The target is a TNase-like domain-containing protein from Haladaptatus.

Target sequence: MTKVVDPTTLEIKYDGKNRIVDLIGVSVPESGPIHTKAVRYTKSQVDHQIVTVVSDPQVDTTDDGHMHPYVYIGNFMFNTDLVCIGYARVPDGQFSKRQEFMRKQQQAKQRGYGRWNTTTTAA

Starting minibinder sequence: SIIDELRKSNIIPVLDKENGAFVLYFFMGNYGYDREITEKDYKEIQNAPDKKKAKIDALEKKGYRRYPKH

In silico complex, binder last:
Amino acid sequence: MTKVVDPTTLEIKYDGKNRIVDLIGVSVPESGPIHTKAVRYTKSQVDHQIVTVVSDPQVDTTDDGHMHPYVYIGNFMFNTDLVCIGYARVPDGQFSKRQEFMRKQQQAKQRGYGRWNTTTTAA
Amino acid sequence: SIIDELRKSNIIPVLDKENGAFVLYFFMGNYGYDREITEKDYKEIQNAPDKKKAKIDALEKKGYRRYPKH
């Protein structure tokens, strides 16, 4: 069973133990309207769902004991979905699927989705 | 209707407390749908034998707003 701790942090039952999962490749504001939307969206997608976690050998987990995975619901990667809808940005740092995430971020920016919805007009 | 589609789906609306308010919401297609509800309504849903049905009935009876998911 999957429980949402915050928009990019899940508590899952894995091998009979509760584990904390920090989603690779996504950063959501810590408060505000985008944070609220991201929490709602994450809960709507993952609550009561069975998820698959896939590790990335380029991502080091030794400092906090949390899993740092790609999270799938069926064949659908949830990490990139947060980027596609504009709730998350791709943070600095290397991970294997970074180029894919950056392409999805550029698309969300171009479309003005979520956090990118504020277009600054040159004065 | 979106309510009819929601009843047929596997989607279960989320009922949660947000900043002191009780909110019932779900996502379908390119849209989110939400409704702030009263504490009385929240308690009625929590005590209902079929919580999915109670949530959907509340959205149908009380209404909701629709907004782009993105």

All structures and outcomes here are computed predictions, so experiments might tell a different story.

Trial 1 changes the binder's Glu18 to Met and Phe27 to Trp. Glu18 forms a salt bridge with target Arg40, while Phe27 rests against the target helix at Arg40, Tyr41 and Ser44. Is this an improvement or a regression from the starting design, our initial reference?

Prediction: A regression. The variant cannot be placed reliably on the target. Losing the charge pair or enlarging the ring could be responsible.

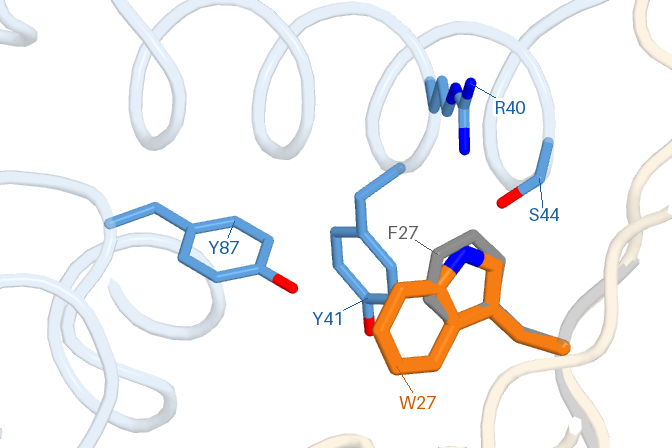
Phe27 to Trp overlaid on the reference pose, with the old side chain gray, the new one orange, and target Arg40, Tyr41 and Ser44 blue. Each close-up shows one of several predicted models, with close polar atoms joined by dashes; only those that persist from model to model count as bonds in the text.

Trial 2 changes Phe27 to Asp and His70 to Met. Phe27 meets the target helix from the binder's second strand, and the terminal His70 leans on target Ile85 and Tyr113. Does this improve or worsen binding?

Prediction: It greatly worsens modelled binding, leaving no trustworthy pose. A small, charged Asp probably cannot cover the surface that Phe does, though Met70 may share the blame.

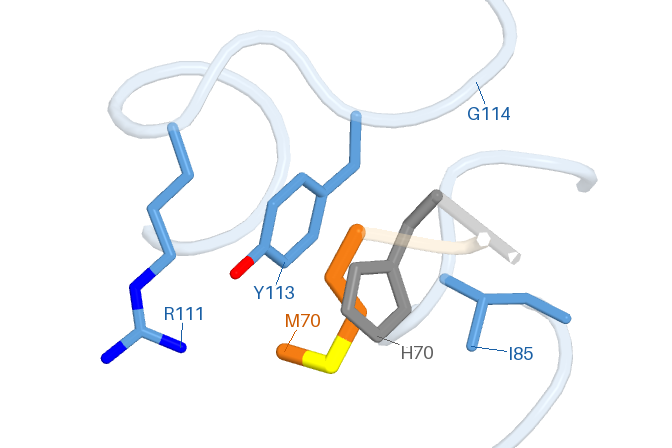
His70 to Met overlaid on the reference pose, near target Ile85, Tyr113 and Gly114.

Trial 3 changes Lys17 to Arg in the binder's first strand, where the lysine makes no lasting contact with the target. Is that harmful or helpful?

Prediction: Helpful, apparently, and this becomes the reference. Arg17 has no stable target contact either. Elsewhere, binder Tyr67 gains a hydrogen bond to target Arg40, and the backbones of binder His70 and target Gly114 form another. Any effect seems indirect, and the contacts do not reveal how it arises.

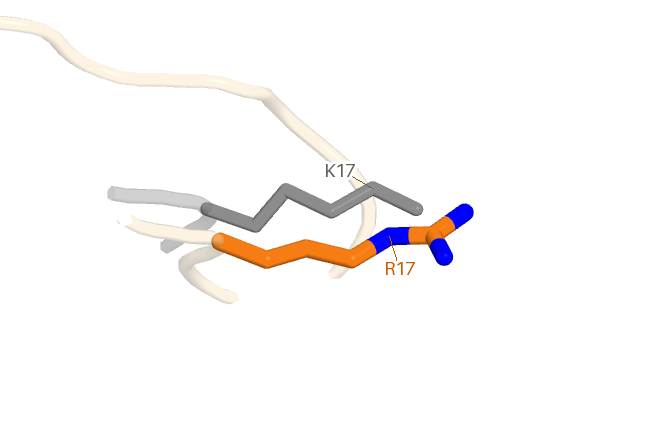
Lys17 to Arg, with no target residue near enough to show.

Trial 4 changes Ile11 to Lys and Ile12 to Pro, in a binder loop where neither isoleucine consistently touches the target. Does the pair hurt or help binding?

Prediction: It helps predicted binding greatly, and both changes join Arg17 in the reference. Lys11 hydrogen-bonds to target Gln45 and lies against Gln45 and Gln49, while Pro12 grazes target His48. Binder Asn10 gains a backbone hydrogen bond to Gln49, although binder Glu18 loses its packing against Arg40. Lysine plausibly suits these polar amides, and proline may steady the loop, but their shares are not separated here.

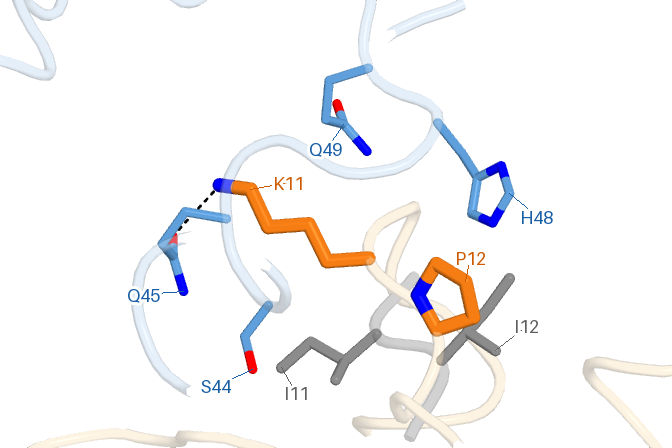
Ile11 to Lys and Ile12 to Pro, beside target Gln45, His48 and Gln49.

Trial 5 changes Asn10 to Ser and Val23 to Gln. Asn10 makes that backbone hydrogen bond to target Gln49, and Val23, on the second strand, only brushes target Arg40. Do these changes compromise recognition of the target?

Prediction: Yes, computed recognition suffers badly, and no dependable pose emerges. The old contacts explain little, so the cause may lie in the binder's own shape.

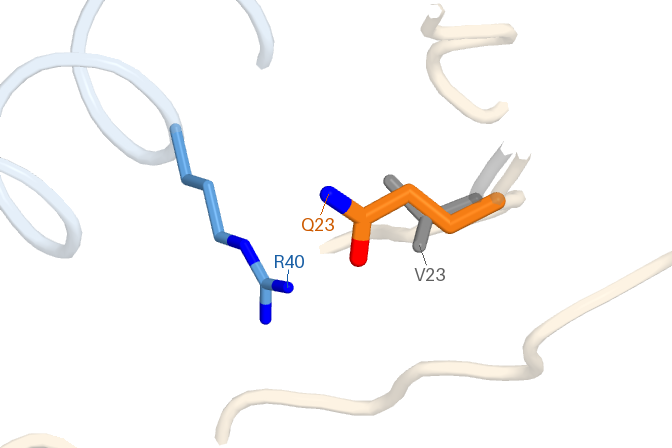
Val23 to Gln overlaid on the reference pose, near target Arg40.

Trial 6 changes Asp16 to Gly and His70 to Phe. Asp16, on the first strand, forms a salt bridge with target Lys43, and His70 contacts target Ile85, Tyr113 and Gly114. Is the variant better, worse or a tie?

Prediction: Far worse, with its placement unresolved. Glycine removes the charge pair and may loosen the strand, while Phe lacks histidine's polar nitrogens. Either could matter.

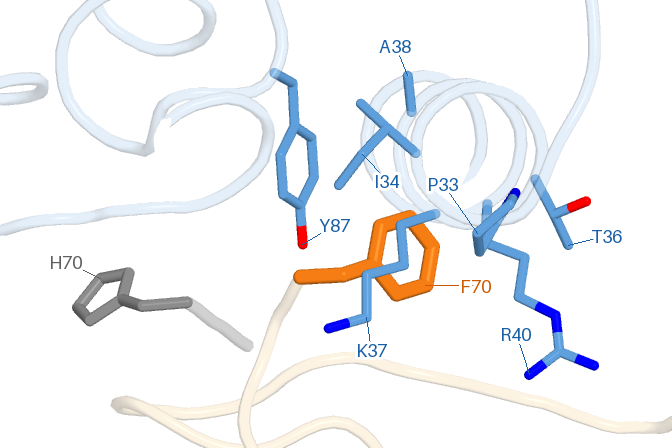
His70 to Phe overlaid on the reference pose, with target Lys37, Arg40 and Tyr87 among the residues shown.

Trial 7 changes Tyr25 to Arg on the second strand, where the tyrosine lies against target Arg40. For binding, is this an improvement or a regression from the reference?

Prediction: A large regression in expected binding, with no reliable pose. An aromatic ring offers arginine a flat surface to rest on, and its loss is a likely cause. Bringing positive charges together may add to the cost.

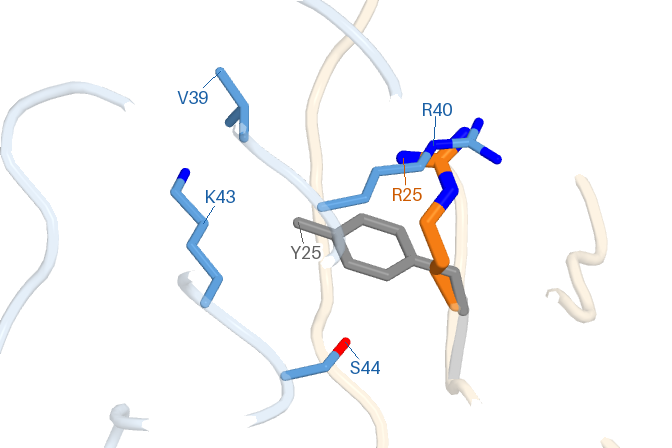
Tyr25 to Arg overlaid on the reference pose, near target Arg40 and Lys43.

Trial 8 changes Lys11 to Ile, restoring the original residue while keeping Pro12. The lysine hydrogen-bonds to target Gln45 and also touches Gln49. Does the reversal improve or worsen binding?

Prediction: It worsens modelled binding. Ile11 only skims target Ser44 and Gln49, and binder Asn10 loses its backbone hydrogen bond to Gln49. This isolates a contribution from Lys11, probably through its reach and polar tip.

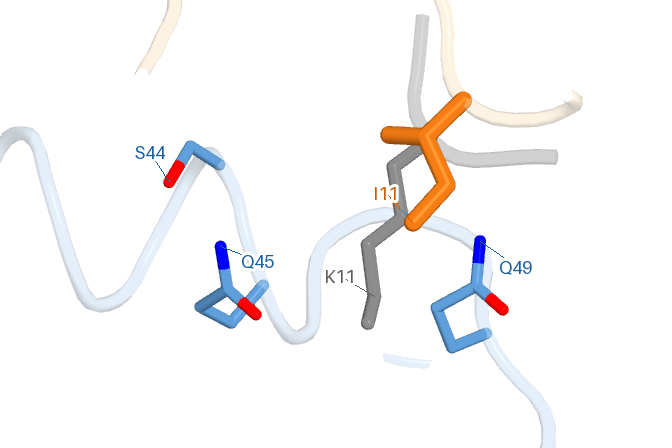
Lys11 to Ile, beside target Ser44, Gln45 and Gln49.

Trial 9 changes Tyr25 to His, putting a smaller ring where tyrosine meets target Arg40. Is this harmful or helpful?

Prediction: Harmful, apparently. His25 still rests on Arg40 and binder Lys69 gains contact with target Ile85, but binder Lys11 loses its hydrogen bond to target Gln45. The setback is milder than with Arg, suggesting that a small ring partly substitutes for a large one.

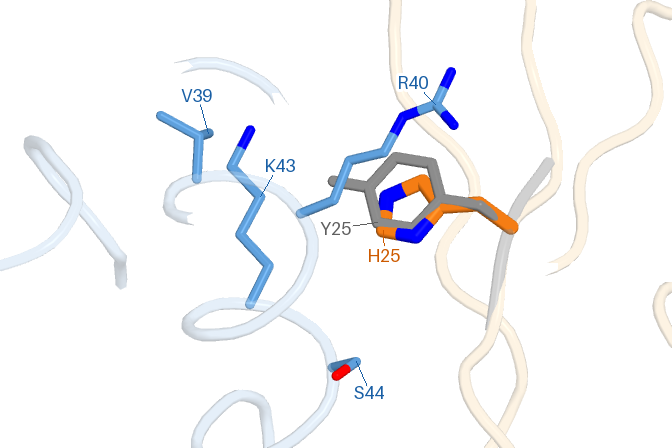
Tyr25 to His, beside target Val39, Arg40, Lys43 and Ser44.

Trial 10 changes Tyr25 to Asp, replacing the ring next to target Arg40 with a negative charge. Does that hurt or help binding?

Prediction: It hurts predicted binding severely, and the binder finds no convincing position. With both charges faring worse than His, this site appears to depend more on aromatic packing than on charge.

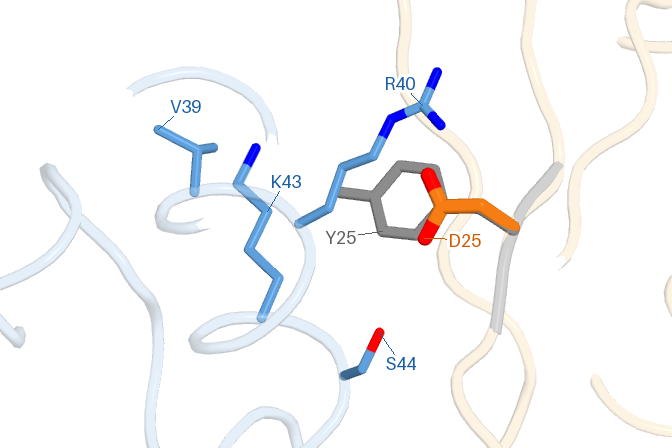
Tyr25 to Asp overlaid on the reference pose, near target Arg40 and Lys43.

Trial 11 combines Asn10 to Glu with Tyr25 to Arg. In the reference, Asn10 has a backbone hydrogen bond to target Gln49, and Tyr25 supports target Arg40. Does the combination compromise recognition?

Prediction: Yes, modelled recognition falls sharply, and the pose is uncertain. Arg25 alone is already costly, and Glu10 offers no evident rescue.

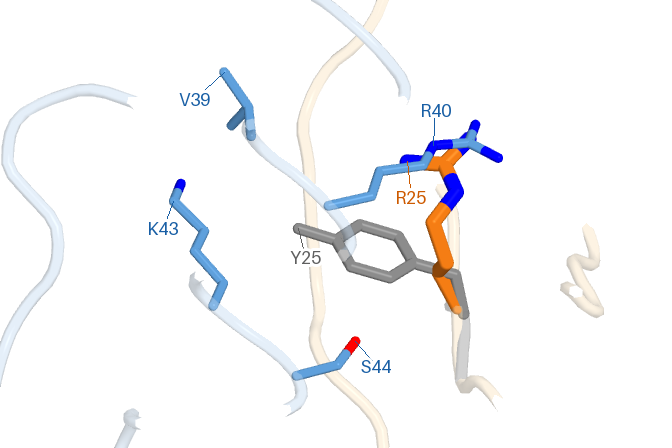
Tyr25 to Arg from the paired variant, overlaid on the reference pose near target Arg40 and Lys43.

Trial 12 changes Val14 to His and Tyr67 to Asp. Val14, on the first strand, nestles against target Lys43 and Ser44. Tyr67, on the fourth, lies along target Lys37 and hydrogen-bonds to Arg40. Better, worse or a tie?

Prediction: Far worse, without a dependable pose. Histidine may crowd valine's spot, and Asp lacks tyrosine's reach and surface, but the effects cannot be told apart.

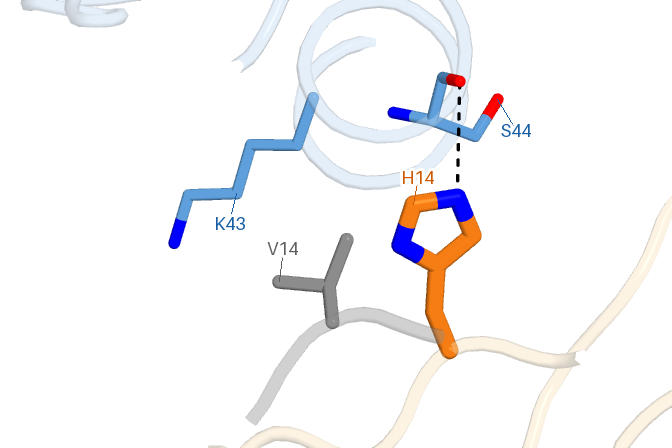
Val14 to His, beside target Lys43 and Ser44.

Trial 13 changes Phe27 to Tyr, adding a hydroxyl to the ring that covers target Arg40, Tyr41 and Ser44. Is this an improvement or a regression?

Prediction: A regression. Tyr27 keeps those neighbors, but target Lys37 loses its packing with binder Tyr67 and its backbone hydrogen bond with binder Pro68. Binder Arg65 also ends up near the like-charged Arg40. Making room for the hydroxyl may shift the surrounding interface.

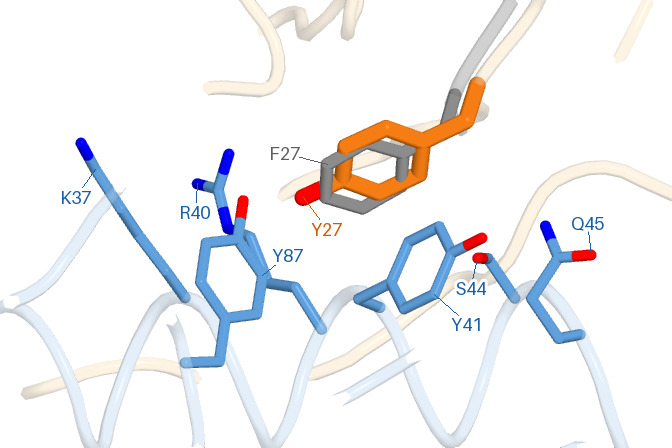
Phe27 to Tyr, among target Lys37, Arg40, Tyr41 and Ser44.

Trial 14 changes Val23 to Ser and His70 to Asn. Val23 lightly touches target Arg40, while His70 rests on target Ile85 and Tyr113 and bonds backbone to backbone with Gly114. Does this improve or worsen binding?

Prediction: It greatly worsens computed binding, leaving the placement unclear. Serine may support the strand less well than valine, and Asn has no ring to pack. Neither change is tested alone.

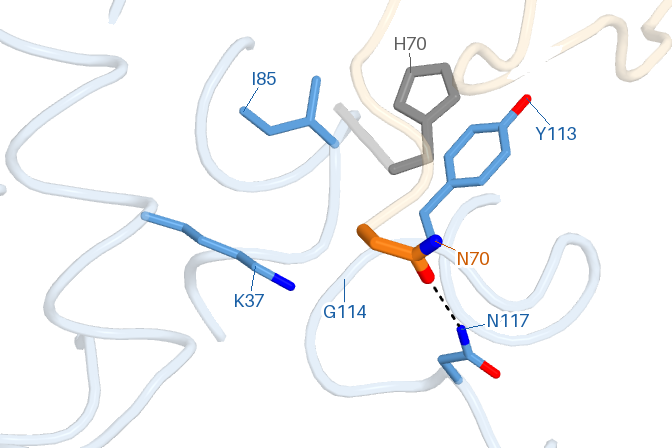
His70 to Asn, with target Ile85, Tyr113 and Gly114.

Trial 15 changes Phe27 to Trp on its own, enlarging the ring that meets target Arg40, Tyr41 and Ser44. Harmful or helpful?

Prediction: Harmful, apparently. Trp27 presses against target Lys37, Arg40 and Tyr41 and hydrogen-bonds to Ser44. However, target Gln49 loses its hydrogen bond with binder Asn10 and its packing with binder Lys11. As with Tyr, a bigger ring seems to fit locally at the expense of contacts elsewhere.

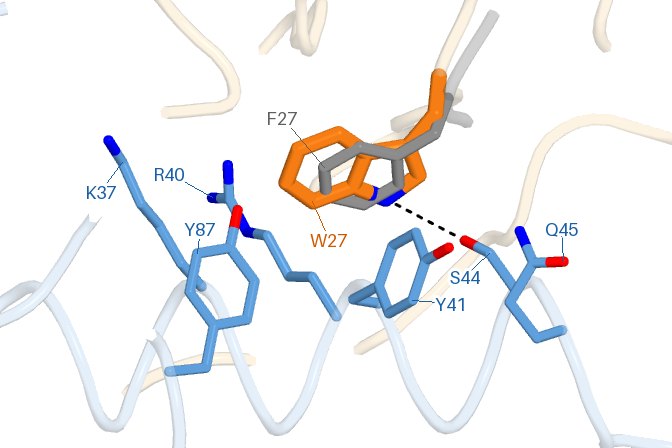
Phe27 to Trp, among target Lys37, Arg40, Tyr41 and Ser44.

Trial 16 changes Lys11 to His and Val14 to Thr. Lys11 engages target Gln45 and Gln49, and Val14 sits against target Lys43 and Ser44. Do these changes hurt or help binding?

Prediction: They hurt expected binding badly. His11 still touches both glutamines but hydrogen-bonds to the Ser44 backbone instead of Gln45. Thr14 hardly reaches Lys43 and Ser44, though binder Lys69 gains contact with target Ile85. The redirected bond and looser packing may both contribute.

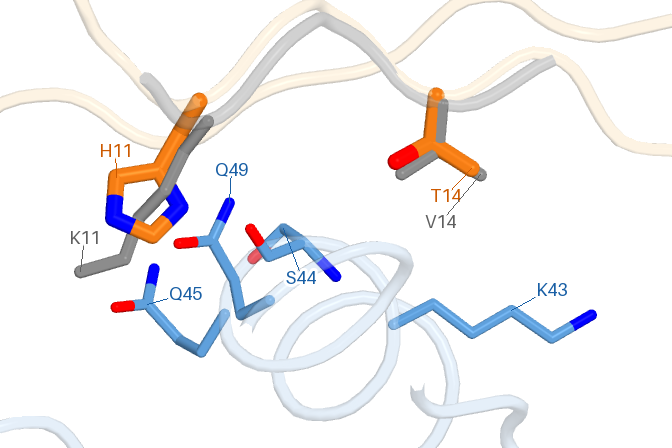
Lys11 to His and Val14 to Thr, beside target Lys43, Ser44, Gln45 and Gln49.

Trial 17 changes Tyr67 to Glu. The tyrosine lies along target Lys37 and hydrogen-bonds to target Arg40, both positively charged. Does the change compromise recognition?

Prediction: Yes, modelled recognition is much poorer. Glu67 forms a salt bridge with Arg40, but the packing against Lys37 disappears, as does binder Pro68's backbone hydrogen bond to it. Another charge pair apparently cannot replace what the ring provides.

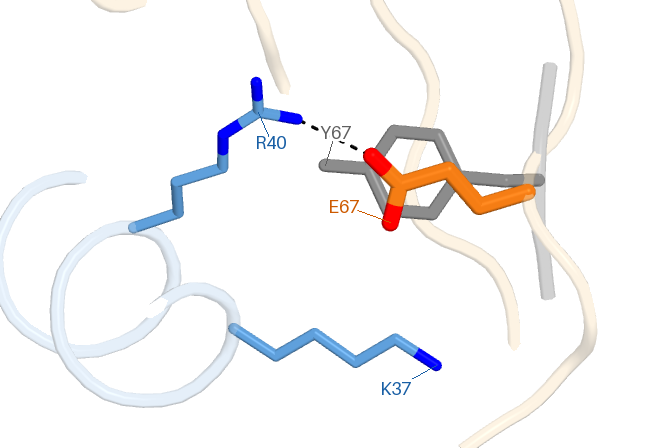
Tyr67 to Glu, beside target Lys37 and Arg40.

Trial 18 changes Lys69 to His in the binder's tail. Lys69 leans on target Tyr41 and makes a backbone hydrogen bond to target Tyr87. Is it better, worse or a tie?

Prediction: Far worse. His69 keeps the Tyr87 bond but trades Tyr41 for target Ile85. Binder His70 loses its backbone bond with target Gly114, and binder Arg65 sits close to target Arg40. The long, flexible lysine may be what lets the tail settle into place.

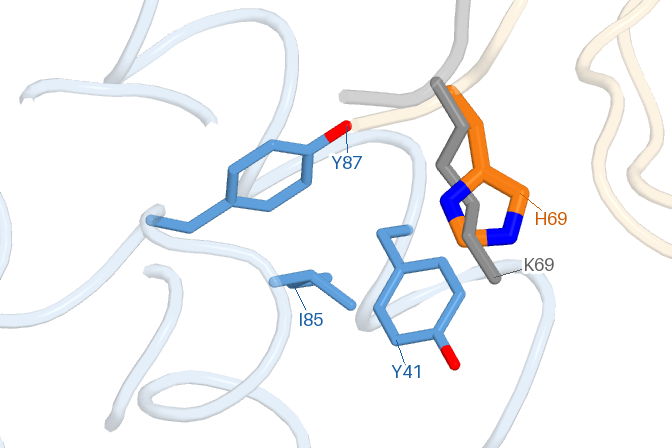
Lys69 to His, beside target Tyr41, Ile85 and Tyr87.

The best design overall comes from trial 4. It carries Lys17 to Arg, Ile11 to Lys and Ile12 to Pro, and is predicted to do far better than the start, with a confidently modelled interface.

Final sequence: SIIDELRKSNKPPVLDRENGAFVLYFFMGNYGYDREITEKDYKEIQNAPDKKKAKIDALEKKGYRRYPKH

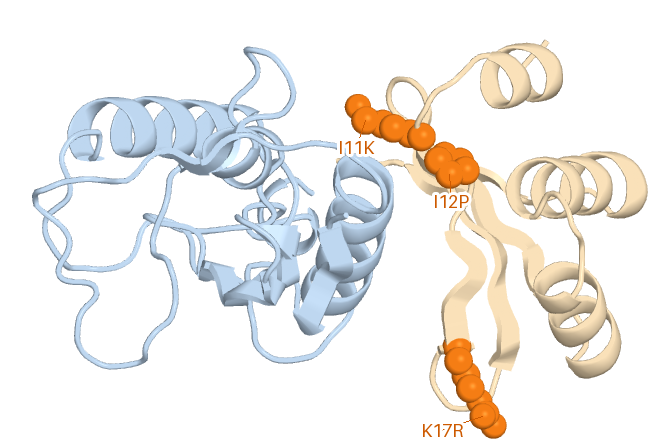
The final complex, with the target pale blue, the binder pale orange and the changed side chains as orange spheres.

The predictions favor a binder that surrounds target Arg40 with both rings and acids. Binder Tyr25 and Phe27 pack against it, Glu18 and Asp34 supply salt bridges, and Tyr67 hydrogen-bonds to it while covering target Lys37. Farther along the helix, a compact, nonpolar Val14 and an acidic Asp16 on the binder meet target Lys43, though neither is tested alone.

At the edges, they favor a long, polar Lys11 reaching target Gln45 and Gln49, with Pro12 beside it, and a tail that lays Lys69 on target Tyr41 and His70 on target Ile85 and Tyr113. Binder Arg17 is favored despite having no steady contact. They argue against trading the binder's rings at 25 or 67 for charges, even complementary ones, against enlarging Phe27, and against local gains that cost backbone hydrogen bonds elsewhere.